The target was a universal stress protein from Alicyclobacillaceae: MKRILYATDGSKSAQNAGQMAADIMNGFPEAQLIVLYVSTELAYPYNVGIEDYMEAERARAAEIETNVREELLSKFSPRTEFRYEVGRPALVICEVADEEDVDLVIVGSHGRNAIDRMFLGSVSNAVLQRSKQPVLVVKGV

The starting antibody Fv, with VH and VL each numbered sequentially: VH: EVKLQESGGGLVQPGGSLKLSCATSGFTFSSYAMYWVRQTPEKRLEWVAYISLNRRSTYYPDTVKGRFTISRDNAKNTLYLQMSRLKSEDTAMYYCARFSISKPLDYWGQGTTVTVSS VL: DIVLTQSPSSLSASLGDTITITCHASQNFLFRASWYQQKPGNIPKLLIYKAFFLQTGVPSRFSGSGSGTGFTLTISSLQPEDIATYYCQQGPLYSMTFGGGTKLEIK

Predicted starting complex, target first:
């Protein structure tokens, strides 16, 4: 276990996946962690300028990075890289996993806008279908 | 300064083989995915191979799959393209290029010419 | 695979003009769209990435725009050094596609 990708959108489900990533990092002292936030291009409002949109998304990414580093992954800081990307989340997650040659992809079961009755959110389901790497989907509270 | 330099091109008969090299400097080579891209005599640009930063993922278009093999030696900062069963339509200028998802192909090499002719 | 249609294939304009080059894609990967400049006898050079953003060192007279499956390169105040062929590019890792190019000449 050398490289782990943890994808987060800041939701509670993603935070639970972050705790699992921390537990795995404890079990593999040589592992490197990539924390990925993907701004979905589907949320880009056409009545807002691209610069204003990107500034807001960079601020949200910085907030997520701060929370993850301070609250969850502080003791892994030398072994943790944070990445911010824009695109279709499941596609970008899988492309980053390929690019970085990761051994494991960790995602929460649902995202920010999840419907309670669904077994899996759309992003986690798509990552499971597309990924060439093992995927750990973290369920629950 | 980021530098990429291809070598190994030349004239070859149909069915022949060539191995291209791309020497890199001025950046941490092992931190970047890489592409080979070719420019045909008609000036069209076409990707021909992709390799991840630690070579575990490779991709090829159908036009070259099974004939071309991309590889890399991170200790030598060098990218390779092994070309086999070459066809006249493989005649092109071959470039190596540095890749990331946010800035695809931000630096290109000088190119090496491959000519496949009887 | 992504089909990427670039227009026009050639363009002749005067110094100081503003010109526009357009690409239409068969799929929406707008934030994976790029523009490249290839001056005569030279290698391709990245101008615009993520459809909108200038690469370091690119003059501000170059700009990118786009919506959905369409994206555009605009060059204002044309200069003699802008004589080049321009290529659009789009797609994920295994579907990278280039437009056919636009040869720009200055009268």
């Amino acid at each position: 276990m050398k490289r782990i990708l943890y994808a987060t959108d800041g939701s509670k489900s993603a935070q639970n996946a972050g705790q699992m990533a921390a537990d795995i990092m404890n079990g593999f002292p040589e592992a490197q962690l990539i924390v990925l936030y993907v701004s979905t291009e589907l949320a880009y409002p056409y009545n807002v300028g691209i610069e204003d949109y990107m500034e807001a998304e960079r601020a949200r990414a910085a907030e997520i990075e701060t929370n993850v580093r301070e609250e969850l992954l502080s003791k892994f800081s030398p072994r943790t890289e944070f990445r911010y990307e824009v695109g279709r989340p499941a596609l970008v997650i899988c492309e980053v996993a390929d690019e970085e040659d990761v051994d494991l992809v960790i995602v929460g079961s649902h995202g920010r806008n999840a419907i309670d009755r669904m077994f899996l959110g759309s992003v986690s389901n798509a990552v499971l279908q597309r990924s060439k790497q093992p995927v750990l989907v973290v369920k629950g509270v | 300064e980021v530098k990429l330099q291809e070598s190994g091109g030349g004239l070859v008969q149909p069915g022949g083989s060539l191995k291209l090299s791309c020497a890199t400097s001025g950046f941490t080579f092992s931190s970047y995915a890489m592409y080979w891209v070719r420019q045909t005599p008609e000036k069209r640009l076409e990707w021909v191979a992709y390799i991840s930063l630690n070579r575990r993922s490779t991709y090829y278009p159908d036009t070259v799959k099974g004939r071309f093999t991309i590889s890399r030696d991170n200790a030598k900062n060098t990218l390779y393209l092994q070309m086999s069963r070459l066809k006249s339509e493989d005649t092109a200028m071959y470039y190596c290029a540095r890749f990331s998802i946010s800035k695809p192909l931000d630096y290109w090499g000088q190119g090496t010419t491959v000519t496949v002719s009887s | 695979d992504i089909v990427l249609t670039q227009s026009p294939s050639s363009l002749s304009a005067s110094l100081g003009d503003t010109i526009t080059i357009t690409c239409h894609a068969s799929q929406n990967f707008l934030f994976r769209a790029s523009w490249y400049q290839q001056k005569p006898g030279n290698i391709p050079k990245l101008l615009i990435y993520k459809a909108f953003f200038l690469q370091t060192g690119v003059p501000s007279r170059f700009s990118g725009s786009g919506s959905g499956t369409g994206f555009t390169l605009t060059i204002s105040s044309l200069q003699p050094e802008d004589i080049a062929t321009y290529y659009c590019q789009q797609g994920p890792l295994y579907s990278m596609t280039f437009g056919g190019g636009t040869k720009l000449e200055i009268k």

All structures and binding effects described here came from computation, and none was measured.

The first mutant combined VH R56K and S57V. R56 had hydrogen-bonded to target D101 and formed a salt bridge with D103, while S57 only grazed target D98 and D101. Relative to the starting design, the pair was predicted to favor complex formation, and it became the baseline. K56 kept the salt bridge, and V57 rested against target D98 and made a backbone hydrogen bond to D101. A closer fit along this acidic stretch may have helped, though neither mutation was tested alone.

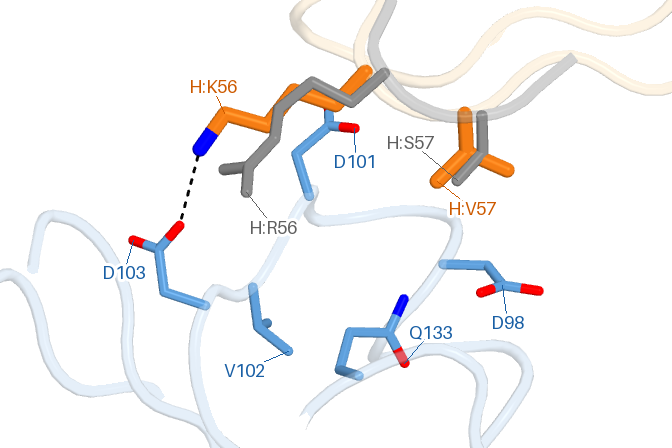
VH R56K and S57V beside target D98, D101 and D103, with old side chains in gray, new ones in orange and target residues in blue. Throughout, dashed lines are the polar contacts of just the one model drawn; some don't hold up in repeat predictions, and the text doesn't count them.

VH Y59N replaced a tyrosine that hydrogen-bonded to target D98 and lay against D98 and K132. The mutation was predicted to hinder binding severely and was dropped. N59 held no lasting contact, the binder shifted, and VH S52 lost its contacts with target E99 and D101. Asparagine was probably too short to stand in for the ring and its hydroxyl.

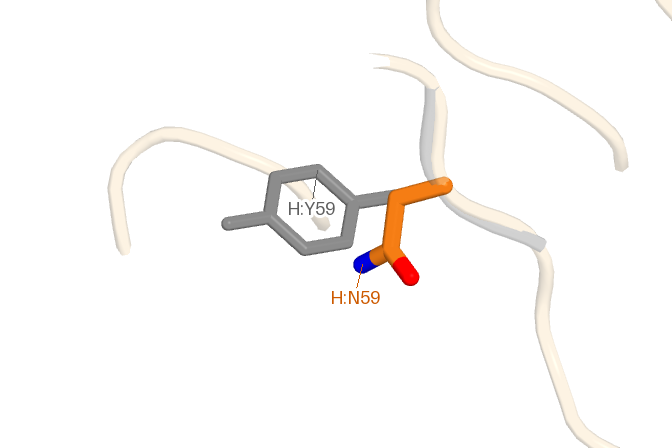
VH Y59N, with the old binder overlaid on the new pose and no target residue near enough to draw.

The next mutant paired VH S102N with VL F52V. The serine had hydrogen-bonded to target E85, and the phenylalanine had touched target I50. With these mutations the modelled interaction was undermined, so the baseline stood. N102 scarcely reached E85, while V52 still met I50. A poorer polar fit or a smaller hydrophobic surface could each have been responsible.

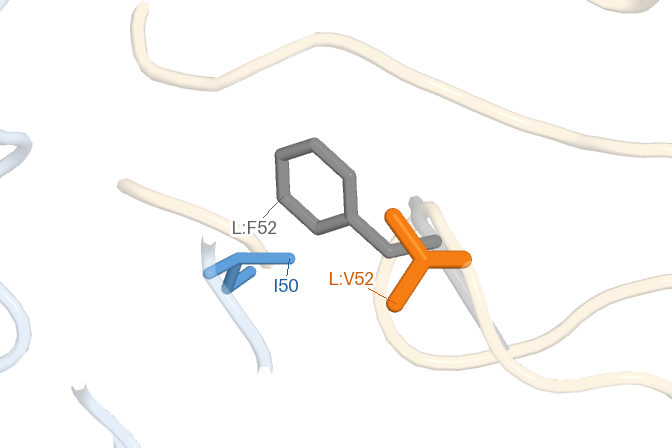
VL F52V beside target I50.

VH S52G, L53R and V57K came together in CDR-H2. S52 and L53 had lain against target E99 and V57 against target D98, and all three had hydrogen-bonded to target D101. The mutant was expected to bind far less avidly than the baseline and was discarded. In a shifted pose, G52 lost contact, and VH N54 and K56 lost their backbone bonds to D101. K57 formed salt bridges with target D98 and D101, and R53 with target E81 and E100, although it also approached the like charges of target R3 and R83. The new salt bridges apparently could not make up for unseating the loop.

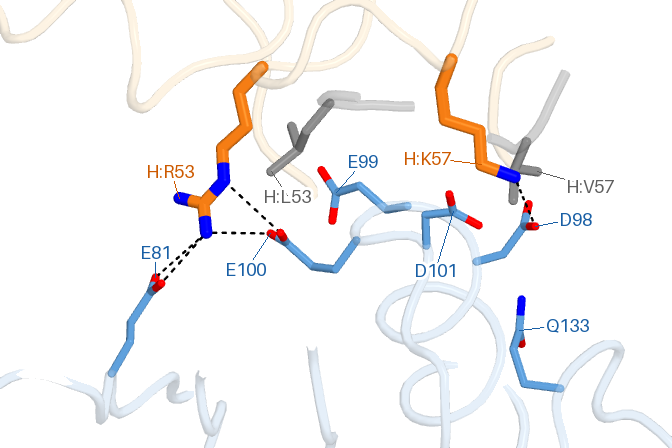
VH L53R and V57K among target E81, D98, E100 and D101.

VH S52Q changed only the serine that touched target E99 and hydrogen-bonded to D101. Predicted affinity turned out much lower, and serine was retained. Q52 reached the backbone of target D98 instead, while the backbone bonds from VH L53 to target E99 and from VH N54 and K56 to target D101 disappeared. Together with the glycine mutant, this suggested that seating the loop took a side chain both small and polar.

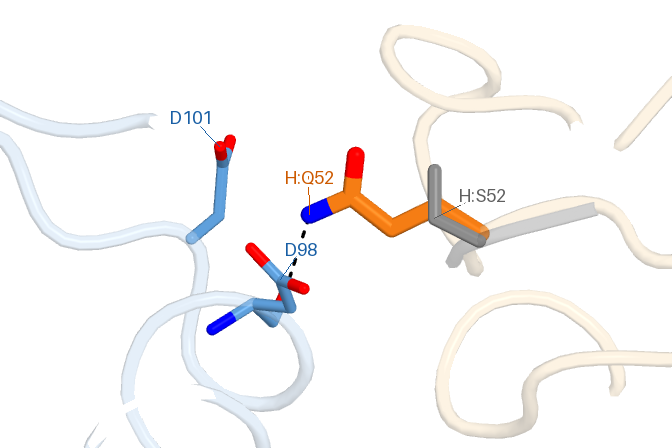
VH S52Q near target D98 and D101, with the old binder overlaid on the new pose.

VH V57H and VL R32H replaced the valine resting on target D98 and an arginine salt-bridged to target E95. Compared with the baseline, they seemed in the model to disfavor complex formation and were not kept. H57 hydrogen-bonded to target D98, D101 and Q133, and H32 touched target L91 and hydrogen-bonded to E95. Histidine is mostly neutral, so losing the salt bridge was a plausible cost, although the bulkier ring at VH 57 may also have mattered.

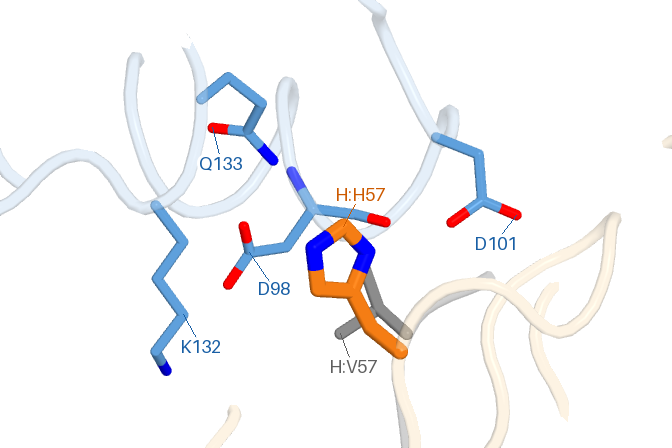
VH V57H among target D98, D101, K132 and Q133.

VH S100T and P104G altered CDR-H3, where S100 only brushed target E99 and P104 had no persistent contact. For this binder the pair was computed to be binding-neutral, and the baseline stayed. T100 and G104 were just as peripheral, which probably explained the tolerance.

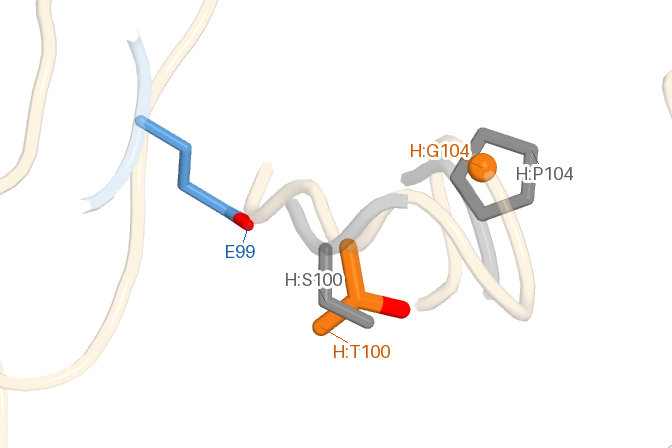
VH S100T and P104G with target E99.

VH R55G removed a CDR-H2 arginine that made only glancing contact with target D101. The predicted interaction was reinforced, and this mutant became the baseline. G55 hardly touched the target either. Elsewhere, VL F31 and S67 gained contacts with target Y44 and Y46, respectively, while VH K56 lost its salt bridge to target D103 and VH S102 its bond to target E85. These contacts did not clearly explain the gain, though glycine may have eased the turn of the loop.

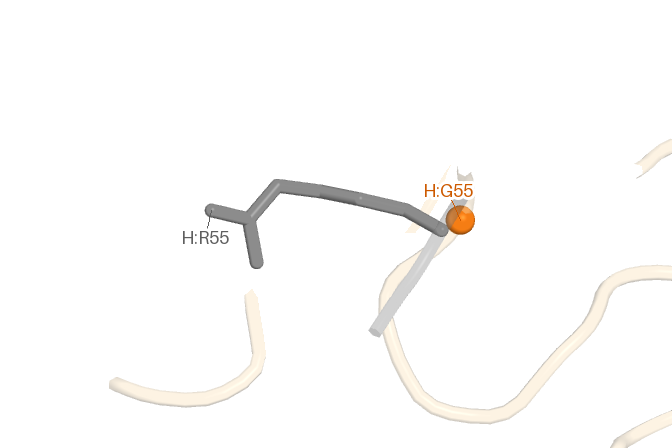
VH R55G, with no target residue near enough to draw.

VL F29M exchanged a CDR-L1 ring that lay against target R88 and L91. The mutant was predicted to bind far less avidly than the baseline and was set aside. M29 found no stable partner, and nearby VL F31 lost its hold on target E41. A flexible chain apparently could not replace the flat aromatic face, which may also have positioned the loop.

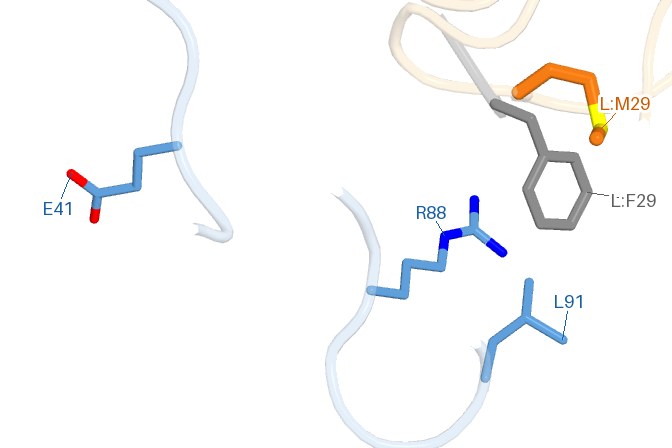
VL F29M near target E41, R88 and L91.

Another mutant carried VH N54Q, VH I101V and VL L93I. N54 had made a backbone hydrogen bond to target D101, I101 had touched target E85, E95 and V96, and L93 had contacted target E95 through packing and a backbone bond. Computed affinity came out higher, and all three mutations entered the baseline. Q54 and I93 kept their backbone bonds and added contact with target D101 and D98, respectively. V101 gave up target E85 but gained packing and a backbone bond at E99. These conservative changes may have refined the fit along the target helix and the loop after it, though none could be credited individually.

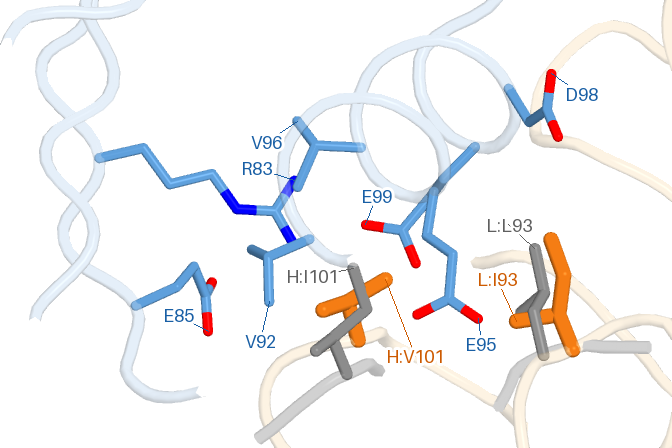
VH I101V and VL L93I near target E85, E95, V96, D98 and E99.

VL I93F enlarged the CDR-L3 residue that now touched target E95 and D98. Relative to the baseline, it seemed to leave modelled complex formation unaffected, and isoleucine stayed. F93 lost the D98 contact but kept the packing and backbone bond at E95. Leucine, isoleucine and phenylalanine all made that bond, so it probably mattered more than side-chain shape.

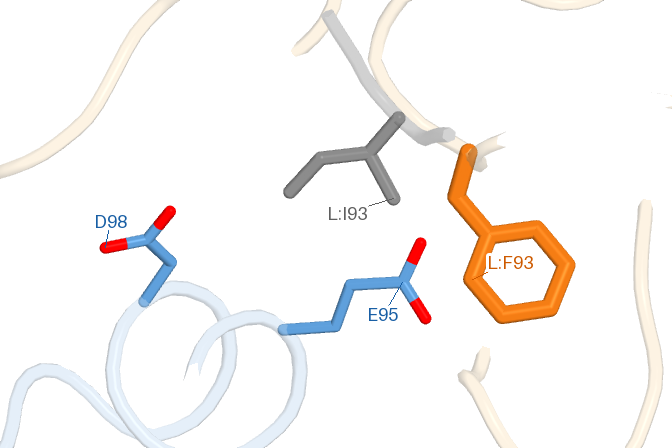
VL I93F beside target E95 and D98.

VH S102E replaced the CDR-H3 serine, which in this baseline again hydrogen-bonded to target E85. The mutation was predicted to hinder binding and was rejected. E102 lost the bond and placed a negative charge close to E85. Repulsion was the likelier cause, since the VH R55G mutant had lost the same bond and still improved.

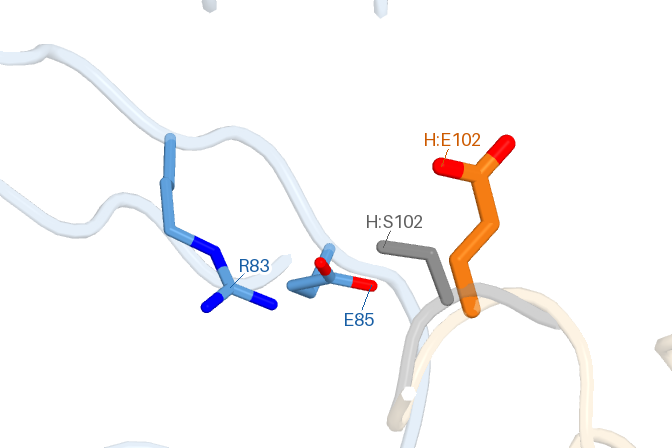
VH S102E near target R83 and E85.

VL F29L and K50Y changed the ring on target R88 and L91 and a CDR-L2 lysine that salt-bridged target E85 and touched V86. With this pair the computed interaction was badly undermined, and the baseline held. L29, like methionine before it, kept no steady contact. Y50 hydrogen-bonded to target E85 and the V86 backbone but offered no positive charge. Loss of the VL 29 ring was a likely contributor, possibly compounded by the missing salt bridge.

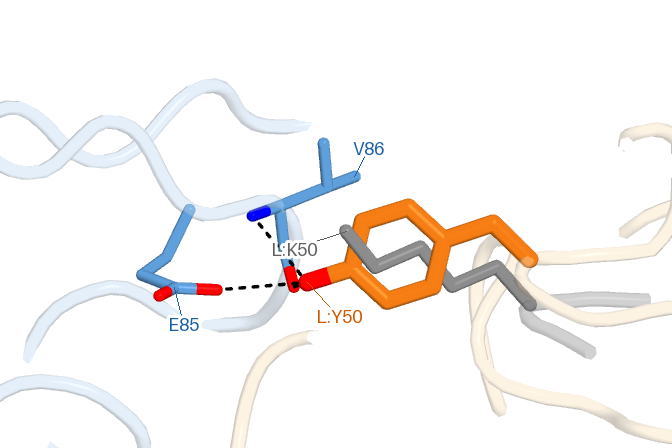
VL K50Y beside target E85 and V86.

VL R32S and Y94F replaced the arginine paired with target E95 and a tyrosine that just skimmed target L91. The mutant was expected to bind far less avidly than the baseline and was not adopted. It could not be placed reliably on the target, so its contacts were unknown. Loss of the E95 salt bridge would fit both this result and the VL R32H mutant, but R32 was never changed alone.

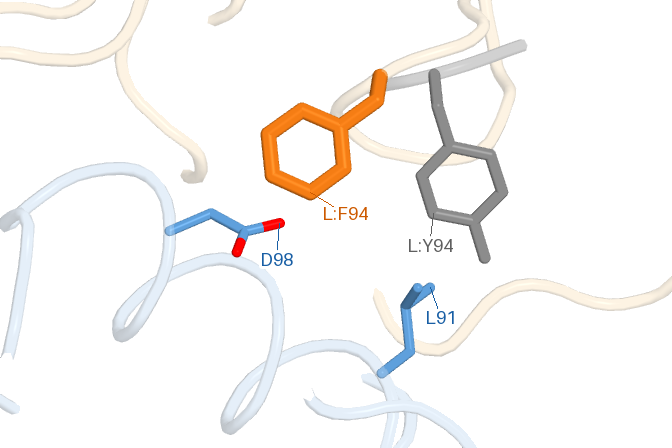
VL Y94F near target L91 and D98, with the mutant overlaid on the baseline pose.

The best design overall carried VH N54Q, R55G, R56K, S57V and I101V with VL L93I. It was predicted to bind far better than the start, through a confidently modelled interface, and had this sequence: VH: EVKLQESGGGLVQPGGSLKLSCATSGFTFSSYAMYWVRQTPEKRLEWVAYISLQGKVTYYPDTVKGRFTISRDNAKNTLYLQMSRLKSEDTAMYYCARFSVSKPLDYWGQGTTVTVSS VL: DIVLTQSPSSLSASLGDTITITCHASQNFLFRASWYQQKPGNIPKLLIYKAFFLQTGVPSRFSGSGSGTGFTLTISSLQPEDIATYYCQQGPIYSMTFGGGTKLEIK

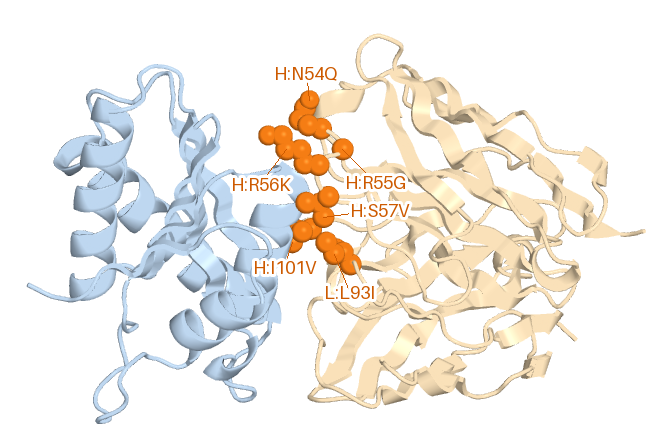
The final complex, with the target in pale blue, the binder in pale orange and side chains that differ from the start as orange spheres.

The predictions favored a binder that seated CDR-H2 against target D98 to D103 through backbone hydrogen bonds. That arrangement did best with a small polar serine at VH 52, glycine at VH 55 and a tyrosine at VH 59 reaching target D98 and K132. Glutamine at VH 54, lysine at VH 56 and compact valines at VH 57 and 101 were favored within combinations, while VL 93 accepted different hydrophobic side chains against target E95.

Elsewhere, the predictions favored an aromatic ring at VL 29 on target R88 and L91, and serine at VH 102 beside target E85. Less certainly, they supported positive charges at VL 32 and 50, opposite target E95 and E85, and phenylalanine at VL 52 on target I50. The changes to avoid were lengthening VH 52, removing the rings at VH 59 or VL 29, placing an acid next to target E85, and adding salt bridges at the expense of the CDR-H2 backbone fit.